Engineer: The target is a glyoxalase/fosfomycin resistance/dioxygenase domain-containing protein from Cyanophyceae, with this sequence: MVKINMQYNSIIITIATVNFDNIVSFYTQLLEQKPKKLIPHIYAEFQISGLKLGIFKPKSANEPEFVTYVQSPLSLCLEVNNLETAISHLTSLGCTPPGAISTASHGQEIYAYDPDGNRLILHQSHQEGTGNREQGTGNREQANIITTDN

The starting design is a 68-residue minibinder: GIESKRIILQVRLDGSIRVRVRVRDDTREREATFLFRPDGNIEIESYRAESEEEVIALLEIVLRRFAQ

Here is the predicted structure of the unmutated complex.
Amino acid sequence: MVKINMQYNSIIITIATVNFDNIVSFYTQLLEQKPKKLIPHIYAEFQISGLKLGIFKPKSANEPEFVTYVQSPLSLCLEVNNLETAISHLTSLGCTPPGAISTASHGQEIYAYDPDGNRLILHQSHQEGTGNREQGTGNREQANIITTDN
Amino acid sequence: GIESKRIILQVRLDGSIRVRVRVRDDTREREATFLFRPDGNIEIESYRAESEEEVIALLEIVLRRFAQ
Repeated sequence: MVKINMQYNSIIITIATVNFDNIVSFYTQLLEQKPKKLIPHIYAEFQISGLKLGIFKPKSANEPEFVTYVQSPLSLCLEVNNLETAISHLTSLGCTPPGAISTASHGQEIYAYDPDGNRLILHQSHQEGTGNREQGTGNREQANIITTDN
Repeated sequence: GIESKRIILQVRLDGSIRVRVRVRDDTREREATFLFRPDGNIEIESYRAESEEEVIALLEIVLRRFAQ
């Protein structure tokens, strides 16, 4: 890894929603935490490890801009200890992931969607042995780093 | 040509944030992975780009959009 001579204070992402109460309730239950900041019907903020997640209701003049079926280029990936448990949790919230678990370069993942259709990725890193039905062959890959082409 | 961006923010259990940025146009694709450490430092984890300037440009996309 190469250290960059730059500093940051915090990373925040924001989600615009016209369904503020419903979306805040979803994330409260998903994350099992109350918002760290809450302005009723206007703004809520969660702390997810090192990330701040802000949820806001846009002003009425901008509502059509925030209601769309087009997939955002941004995806929030949540690391979980157990992918099956996370899927069951989402199912209990009415948001069963529509697809199947897939293999990624450093674990397993599944796409999920909040009630507004914002994409989430649930990712479980490789954990050899426990819960694995394979012949015990370690699936420890040498660092799957995307490297510079020359 | 149309330029597309894909950004994945992975919130890790150790408090770090791994950010993957991929930008694609009609002729080529460039990408980088940055590790935002809890101590405030940023590390380049990997990249596929033609120059250091392109990697820095990818980082600037992330910082302008998400950093405070």

Analyst: All structures and binding effects here are computed predictions, not measurements.

Engineer: The first step is S46Y, on the binder's fourth strand. What happens?

Analyst: Predicted affinity increases, and this variant becomes the incumbent, the design that further replacements build on. Ser46 only grazes target Ile145, and Tyr46 has no stable target contact. However, binder Ile44, Tyr47 and Glu52 now pack against target Val2, so the benefit may be indirect.

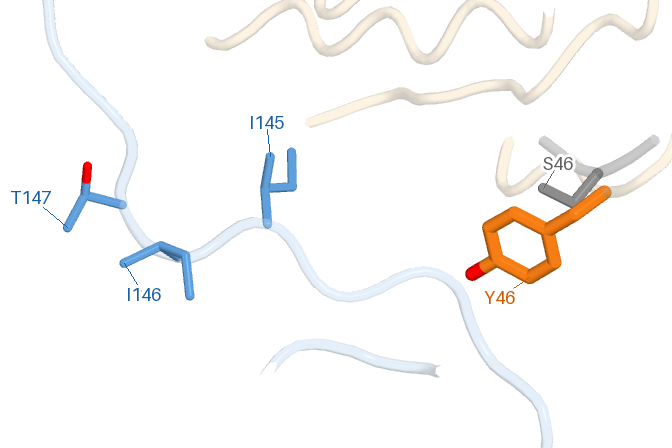
S46Y near target Ile145, Ile146 and Thr147, with the old side chain gray, the new one orange and target residues blue. These views use one predicted model apiece and draw its polar contacts as dashes; the text follows the consensus of the predictions, so the two can differ.

Engineer: What about F36Y, on the third strand?

Analyst: It is predicted to be strongly deleterious, so the incumbent stays. Phe36 lies against target Tyr8 and Ile11 and makes a backbone hydrogen bond to Tyr8. With tyrosine, no reliable binding pose emerges. The added hydroxyl may be hard to accommodate against this largely nonpolar patch.

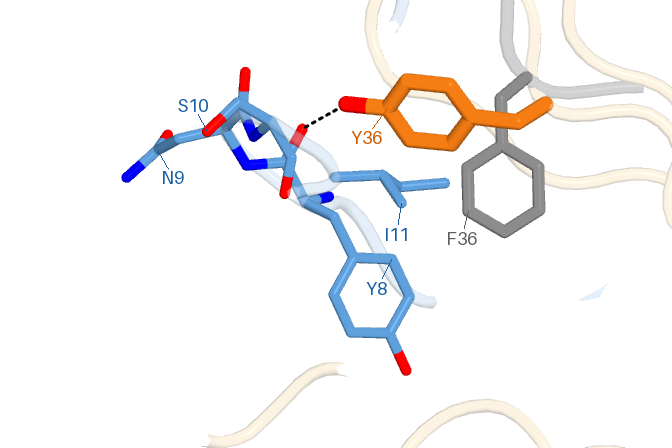
F36Y beside target Tyr8, Asn9, Ser10 and Ile11.

Engineer: How do R12K on the first strand and D14K in the following loop fare together?

Analyst: Predicted affinity decreases sharply, and neither is kept. Arg12 hydrogen-bonds through its backbone to target Ser49, which Asp14 just brushes. The variant cannot be placed with confidence. Lysine could make the same backbone bond, so these contacts don't explain the loss, and neither replacement can be singled out.

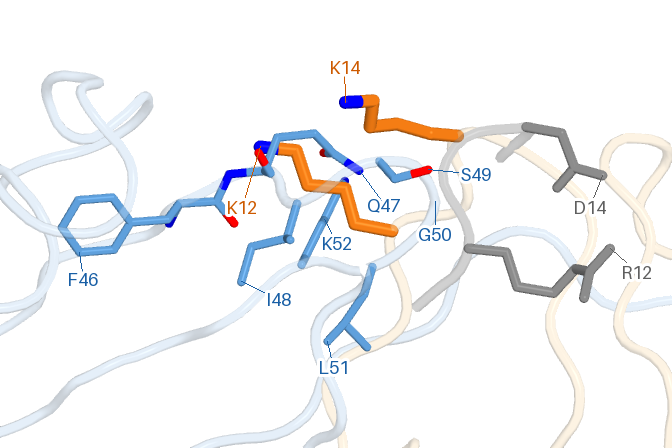
R12K and D14K laid onto the incumbent's pose, near target Ile48, Ser49 and Gly50.

Engineer: And R6M, earlier in the first strand?

Analyst: That is expected to hurt badly, so Arg6 remains. The arginine hydrogen-bonds to target Tyr111, though it also sits near the like charge of target Arg119. Methionine would remove both the bond and the repulsion, and its pose is uncertain. A polar side chain may suit this spot better, but the cause is unclear.

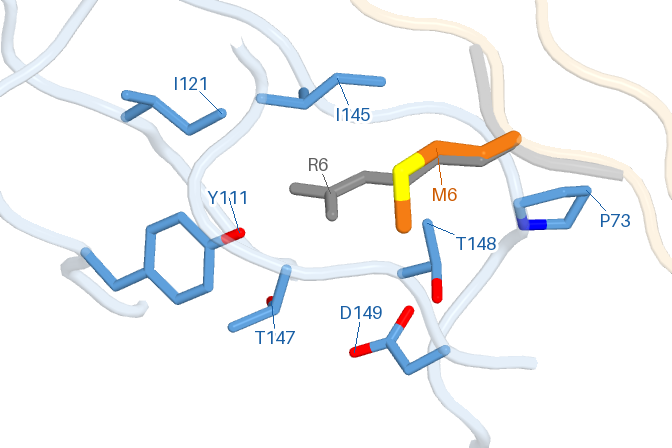
R6M laid onto the incumbent's pose, with target Pro73, Tyr111 and Ile121.

Engineer: What does G40N do on the fourth strand?

Analyst: It is predicted to be deleterious and is dropped. Gly40 pairs backbone to backbone with target Tyr8, whereas the asparagine variant has no dependable pose. Glycine allows close approach and unusual backbone angles, either of which may matter here.

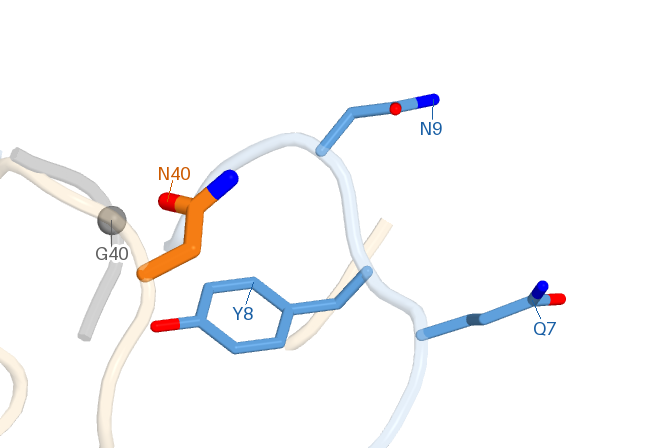
G40N next to target Gln7, Tyr8 and Asn9.

Engineer: Next is L9W, in the middle of the first strand.

Analyst: Predicted affinity decreases greatly, and the incumbent stands. Leu9 rests against target Leu51 while its backbone pairs with target Ser75 and Cys77, as neighboring strands do in a sheet. No convincing pose appears with tryptophan. Its double ring is probably too bulky to fit while the strands stay paired.

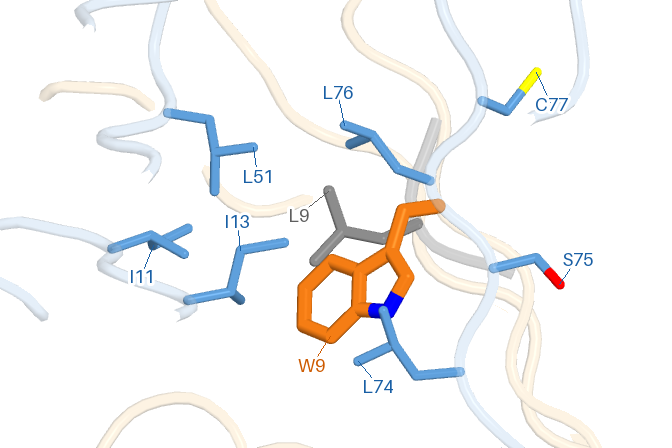
L9W laid onto the incumbent's pose, among target Ile13, Leu51, Leu74, Ser75 and Cys77.

Engineer: What about I8S, one position back?

Analyst: It is expected to hurt a great deal, so Ile8 is retained. Isoleucine packs against target Ile121, and the serine variant cannot be positioned reliably. Serine offers less nonpolar surface and a weaker preference for strands, and either could contribute.

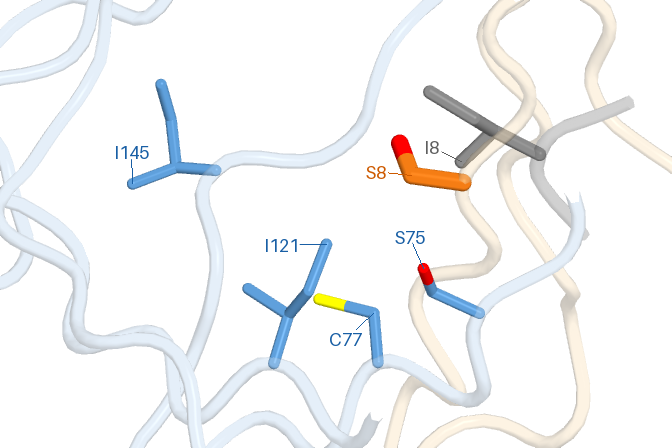
I8S with target Ser75, Cys77 and Ile121.

Engineer: Back on the third strand, how does F36L compare with the incumbent?

Analyst: Predicted affinity decreases, so phenylalanine stays. Leu36 keeps the backbone bond to target Tyr8 and the packing against Tyr8 and Ile11, while binder Val55 loses contact with target Val2. Leucine costs less than tyrosine does, which suggests that the site prefers a fully nonpolar group and that a phenyl ring fills it better.

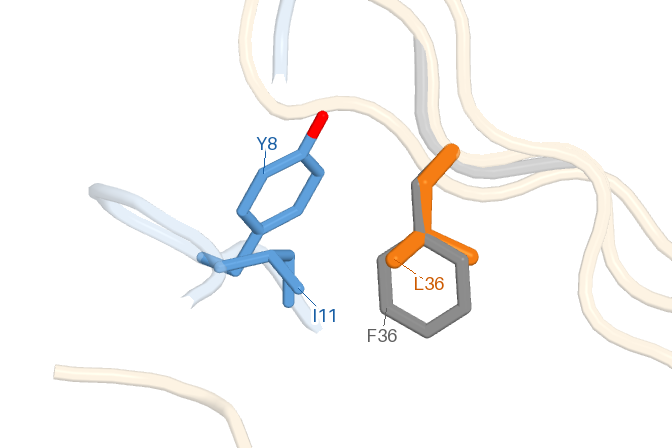
F36L against target Tyr8 and Ile11.

Engineer: What comes of Q10H, on the first strand?

Analyst: It is predicted to be beneficial and joins S46Y in the incumbent. Gln10 packs against target Cys77 and Glu79 and hydrogen-bonds to Glu79. His10 keeps that bond and the Cys77 contact, and now packs against target His123. The ring plausibly adds a flat packing surface while still donating a hydrogen bond.

Elsewhere, binder Ile8 loses its contact with target Ile121, and binder Arg6 no longer bonds to target Tyr111 or lies near target Arg119. The Tyr111 bond therefore looks dispensable.

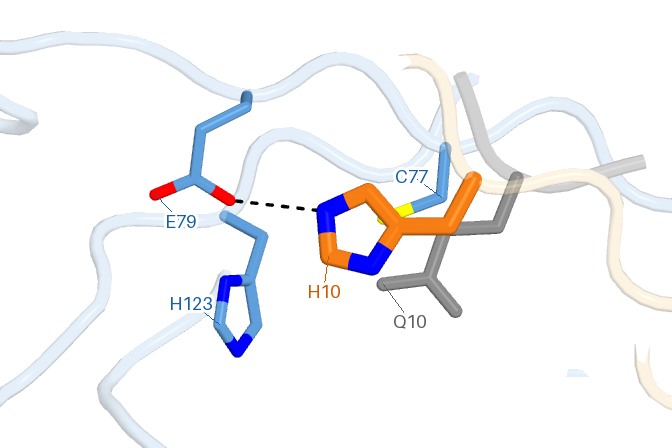
Q10H beside target Cys77, Glu79 and His123.

Engineer: Suppose I7V on the first strand comes with F36E on the third.

Analyst: The pair is predicted to be highly deleterious and is set aside. Ile7 pairs with the backbone of target Pro73 and Ser75 and touches target Leu74. The variant has no trustworthy pose. Putting a charge where Phe36 meets target Tyr8 and Ile11 is a plausible cause, but the valine's share cannot be separated.

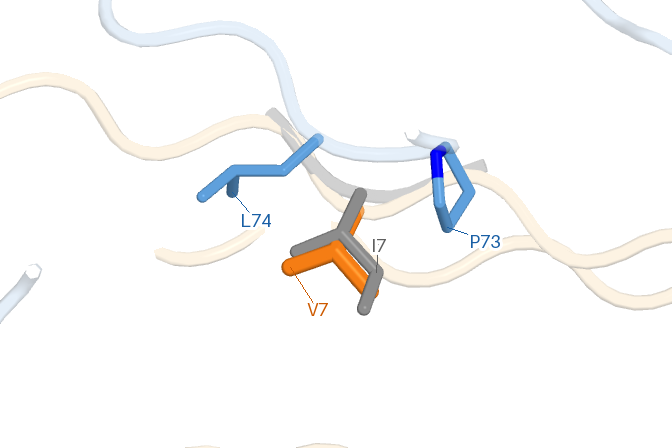
I7V laid onto the incumbent's pose, near target Pro73 and Leu74.

Engineer: And I7Y together with I44V, on the fourth strand?

Analyst: Predicted affinity increases, and both enter the incumbent. Tyr7 retains the backbone bonds to target Pro73 and Ser75 but gives up the packing against Leu74. Val44 contacts target Val2 and Ile4, as Ile44 does. The pose shifts, separating binder Val11 from target Leu78 and binder Phe34 from target Ile4. These contacts don't account for the gain, and the credit belongs to the pair.

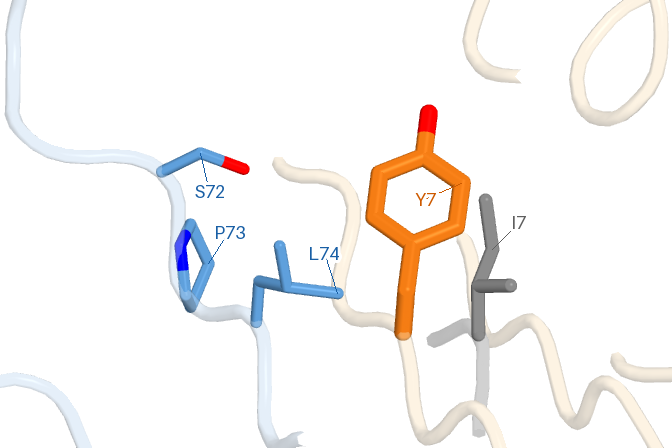
I7Y alongside target Ser72, Pro73 and Leu74.

Engineer: What does K5V do, early in the first strand?

Analyst: It is predicted to be neutral, so the incumbent keeps Lys5. Lysine skims target Pro73, and valine makes similarly faint contact with target Ser72 and Pro73. Binder Leu13 picks up target Ile146, with no evident benefit. Position 5 seems peripheral to the interface.

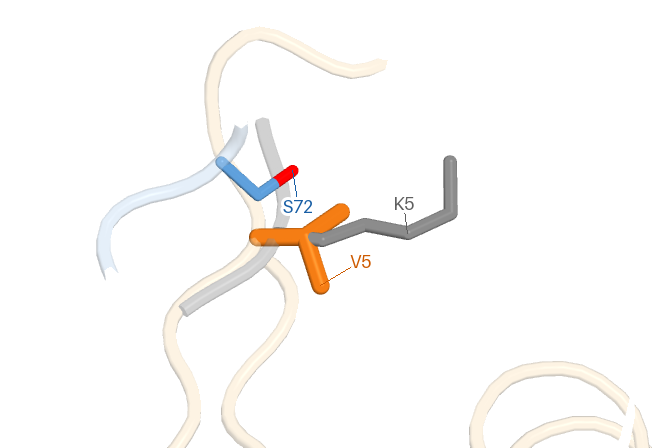
K5V near target Ser72.

Engineer: How about R6I, next door?

Analyst: It is expected to hurt and is not carried forward. In this incumbent Arg6 packs against target Pro73, which isoleucine hardly reaches. The pose moves, and binder Gln68 gains a backbone bond with target Asn9, but binder Phe36 and Gly40 lose their bonds to target Tyr8, as does Asn41 to target Gln7. Both nonpolar replacements at position 6 fall short, so arginine may help set the binder's overall placement.

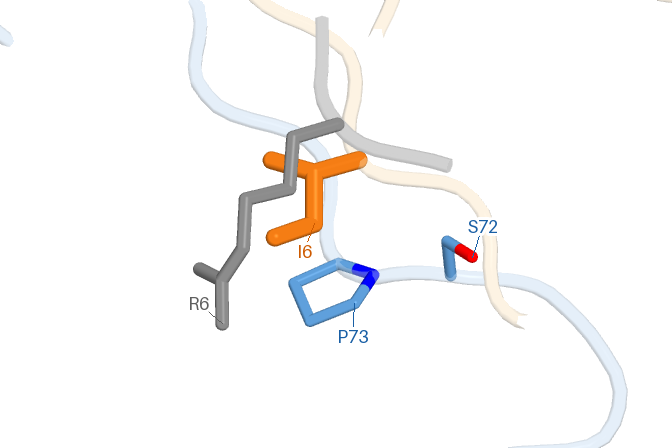
R6I beside target Ser72 and Pro73.

Engineer: What if F36Y is combined with E50S, in the loop before the helix?

Analyst: Predicted affinity decreases steeply, leaving the incumbent unchanged. Tyr36 still lies against target Tyr8 and Ile11 but lacks the backbone bond to Tyr8. Glu50 has no persistent target contact, and Ser50 only brushes target Ile146, Thr147 and Asp149. In the shifted pose, binder Ile42 reaches target Met6 and binder Arg48 reaches target Ile145. Since F36Y alone carries a large predicted cost, it is the likelier cause.

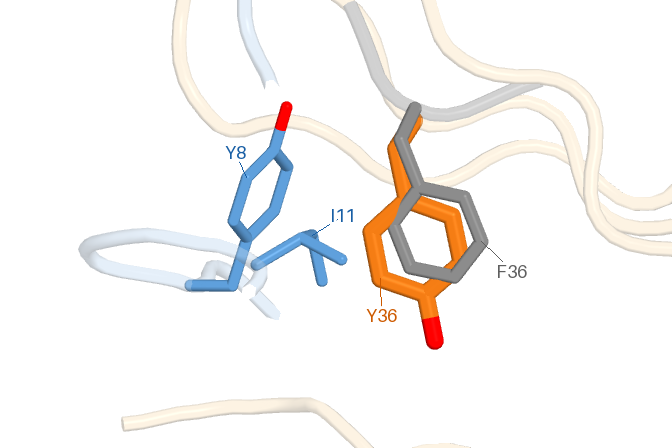
F36Y with target Tyr8 and Ile11.

Engineer: Next come G15S on the second strand and G40L on the fourth.

Analyst: Together they are expected to hurt severely, and both glycines stay. Gly15 makes a backbone bond to target Ser49, and Gly40 pairs with target Tyr8. The variant finds no reliable pose. Added side chains may crowd or strain these close approaches. That fits G40N, though G15S is never seen alone.

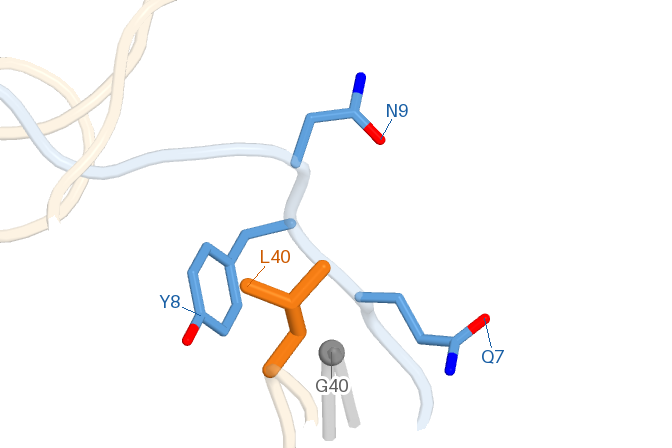
G40L laid onto the incumbent's pose, by target Gln7, Tyr8 and Asn9.

Engineer: What about R12L on the first strand with R37P on the third?

Analyst: That step is predicted to be deleterious, so both arginines remain. Leu12 loses Arg12's backbone bond to target Ser49 and only grazes Ser49 and Glu79. Pro37 keeps Arg37's backbone bond to target Tyr8, presumably through its carbonyl, since proline has no amide hydrogen.

The pose shifts, breaking the bonds from binder Phe36, Gly40 and Asn41 to target Tyr8 and Gln7. New contacts from binder Val11, Glu60 and Gln68 to target Leu78, Met6 and Asn9, respectively, apparently don't compensate. Either replacement could be responsible.

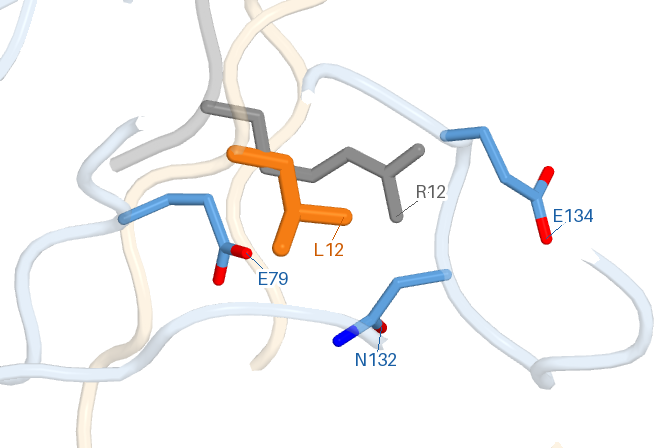
R12L near target Glu79, Asn132 and Glu134.

Engineer: How do G15L on the second strand and Y47I on the fourth turn out?

Analyst: There is a large decrease in predicted affinity, and neither is adopted. The incumbent has Gly15 bonded to target Ser49 and Tyr47 against target Val2, while the variant's placement is uncertain. Crowding at position 15 and loss of the ring at 47 are both possible causes.

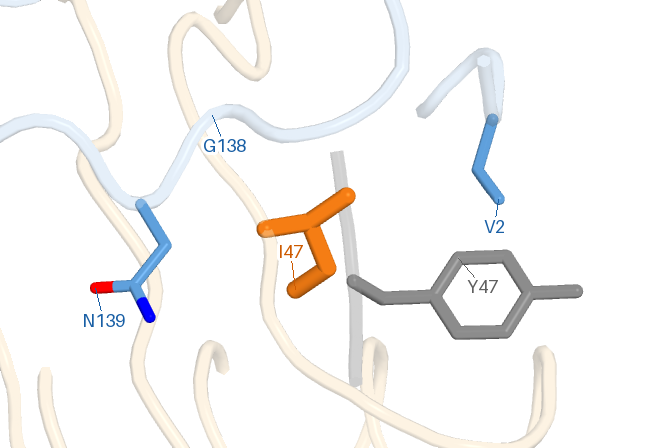
Y47I with target Val2, Gly138 and Asn139.

Engineer: And L63G, in the binder's helix?

Analyst: It is expected to hurt, so leucine is kept. Leu63 packs against target Met6, whereas Gly63 makes no lasting target contact. Binder Ile56 gains target Val2 and binder Gln68 bonds with target Asn9, but binder Arg6 approaches the like charge of target Arg119. Lost nonpolar packing probably matters, and glycine may also loosen the helix.

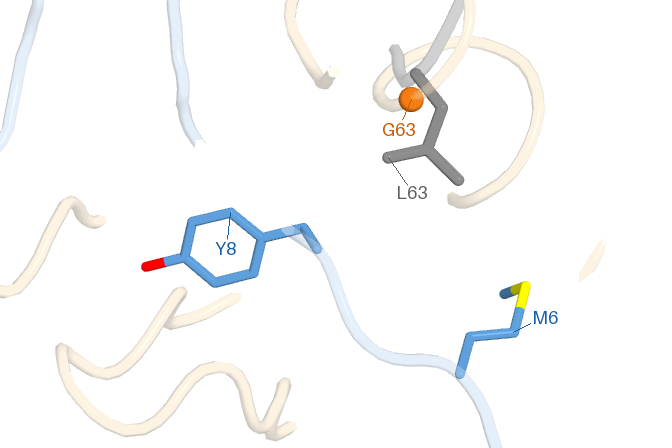
L63G beside target Met6 and Tyr8.

Engineer: What does H10D do on the first strand?

Analyst: It is predicted to be strongly deleterious, and the incumbent holds. His10 packs against target Cys77 and His123 and hydrogen-bonds to target Glu79. No credible pose emerges with aspartate, which lacks the ring and would likely repel that glutamate.

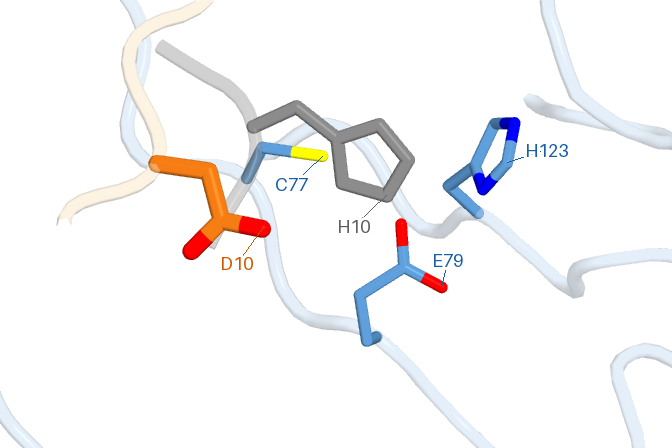
H10D among target Cys77, Glu79 and His123.

Engineer: Which design is best overall?

Analyst: The one carrying I7Y, Q10H, I44V and S46Y, whose predicted affinity is far above the start's and whose modelled interface is confident: GIESKRYILHVRLDGSIRVRVRVRDDTREREATFLFRPDGNIEVEYYRAESEEEVIALLEIVLRRFAQ

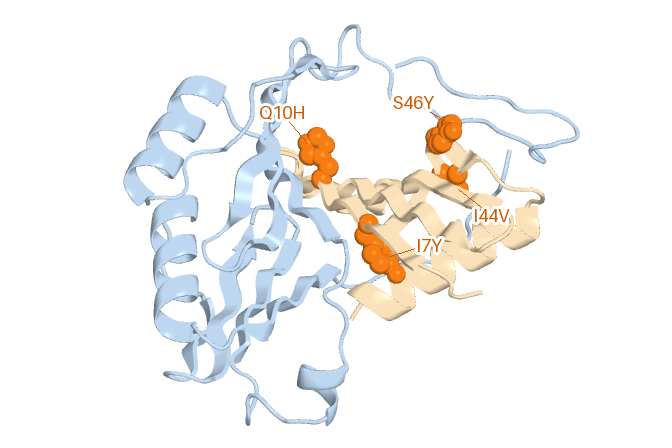
The whole final complex, with the target pale blue, the binder pale orange and side chains that differ from the start as orange spheres.

Engineer: So what does this target want from a binder?

Analyst: The predictions favor backbone pairing supported by well-fitted nonpolar side chains. Binder positions 7, 9 and 11 pair with the target stretch from Pro73 to Glu79. Along that strand, the preferred residues are arginine at 6, isoleucine at 8 against target Ile121, leucine at 9, and histidine at 10, a hydrogen-bonding ring facing target Glu79 and His123. Tyr7 and Val44 are favored as a pair.

The target's N-terminal segment is the other anchor. There the predictions favor phenylalanine at binder position 36 against target Tyr8 and Ile11, glycine at 40, and leucine at 63 against target Met6. Binder Ile42, Val44, Tyr47 and Leu59 cover target Val2 and Ile4, while binder Phe66 and Gln68 pair with target Ile12 and Ser10. Tyrosine is preferred at 46, where it ends up touching target Thr147. Binder Arg12 and Gly15 seem worth keeping beside target Ser49, though that evidence comes only from paired replacements.

The changes to avoid, by these predictions, are methionine or isoleucine at 6, a small polar residue at 8, great bulk at 9, negative charge at 10, an added hydroxyl or loss of the ring at 36, a side chain at 40, and glycine at 63.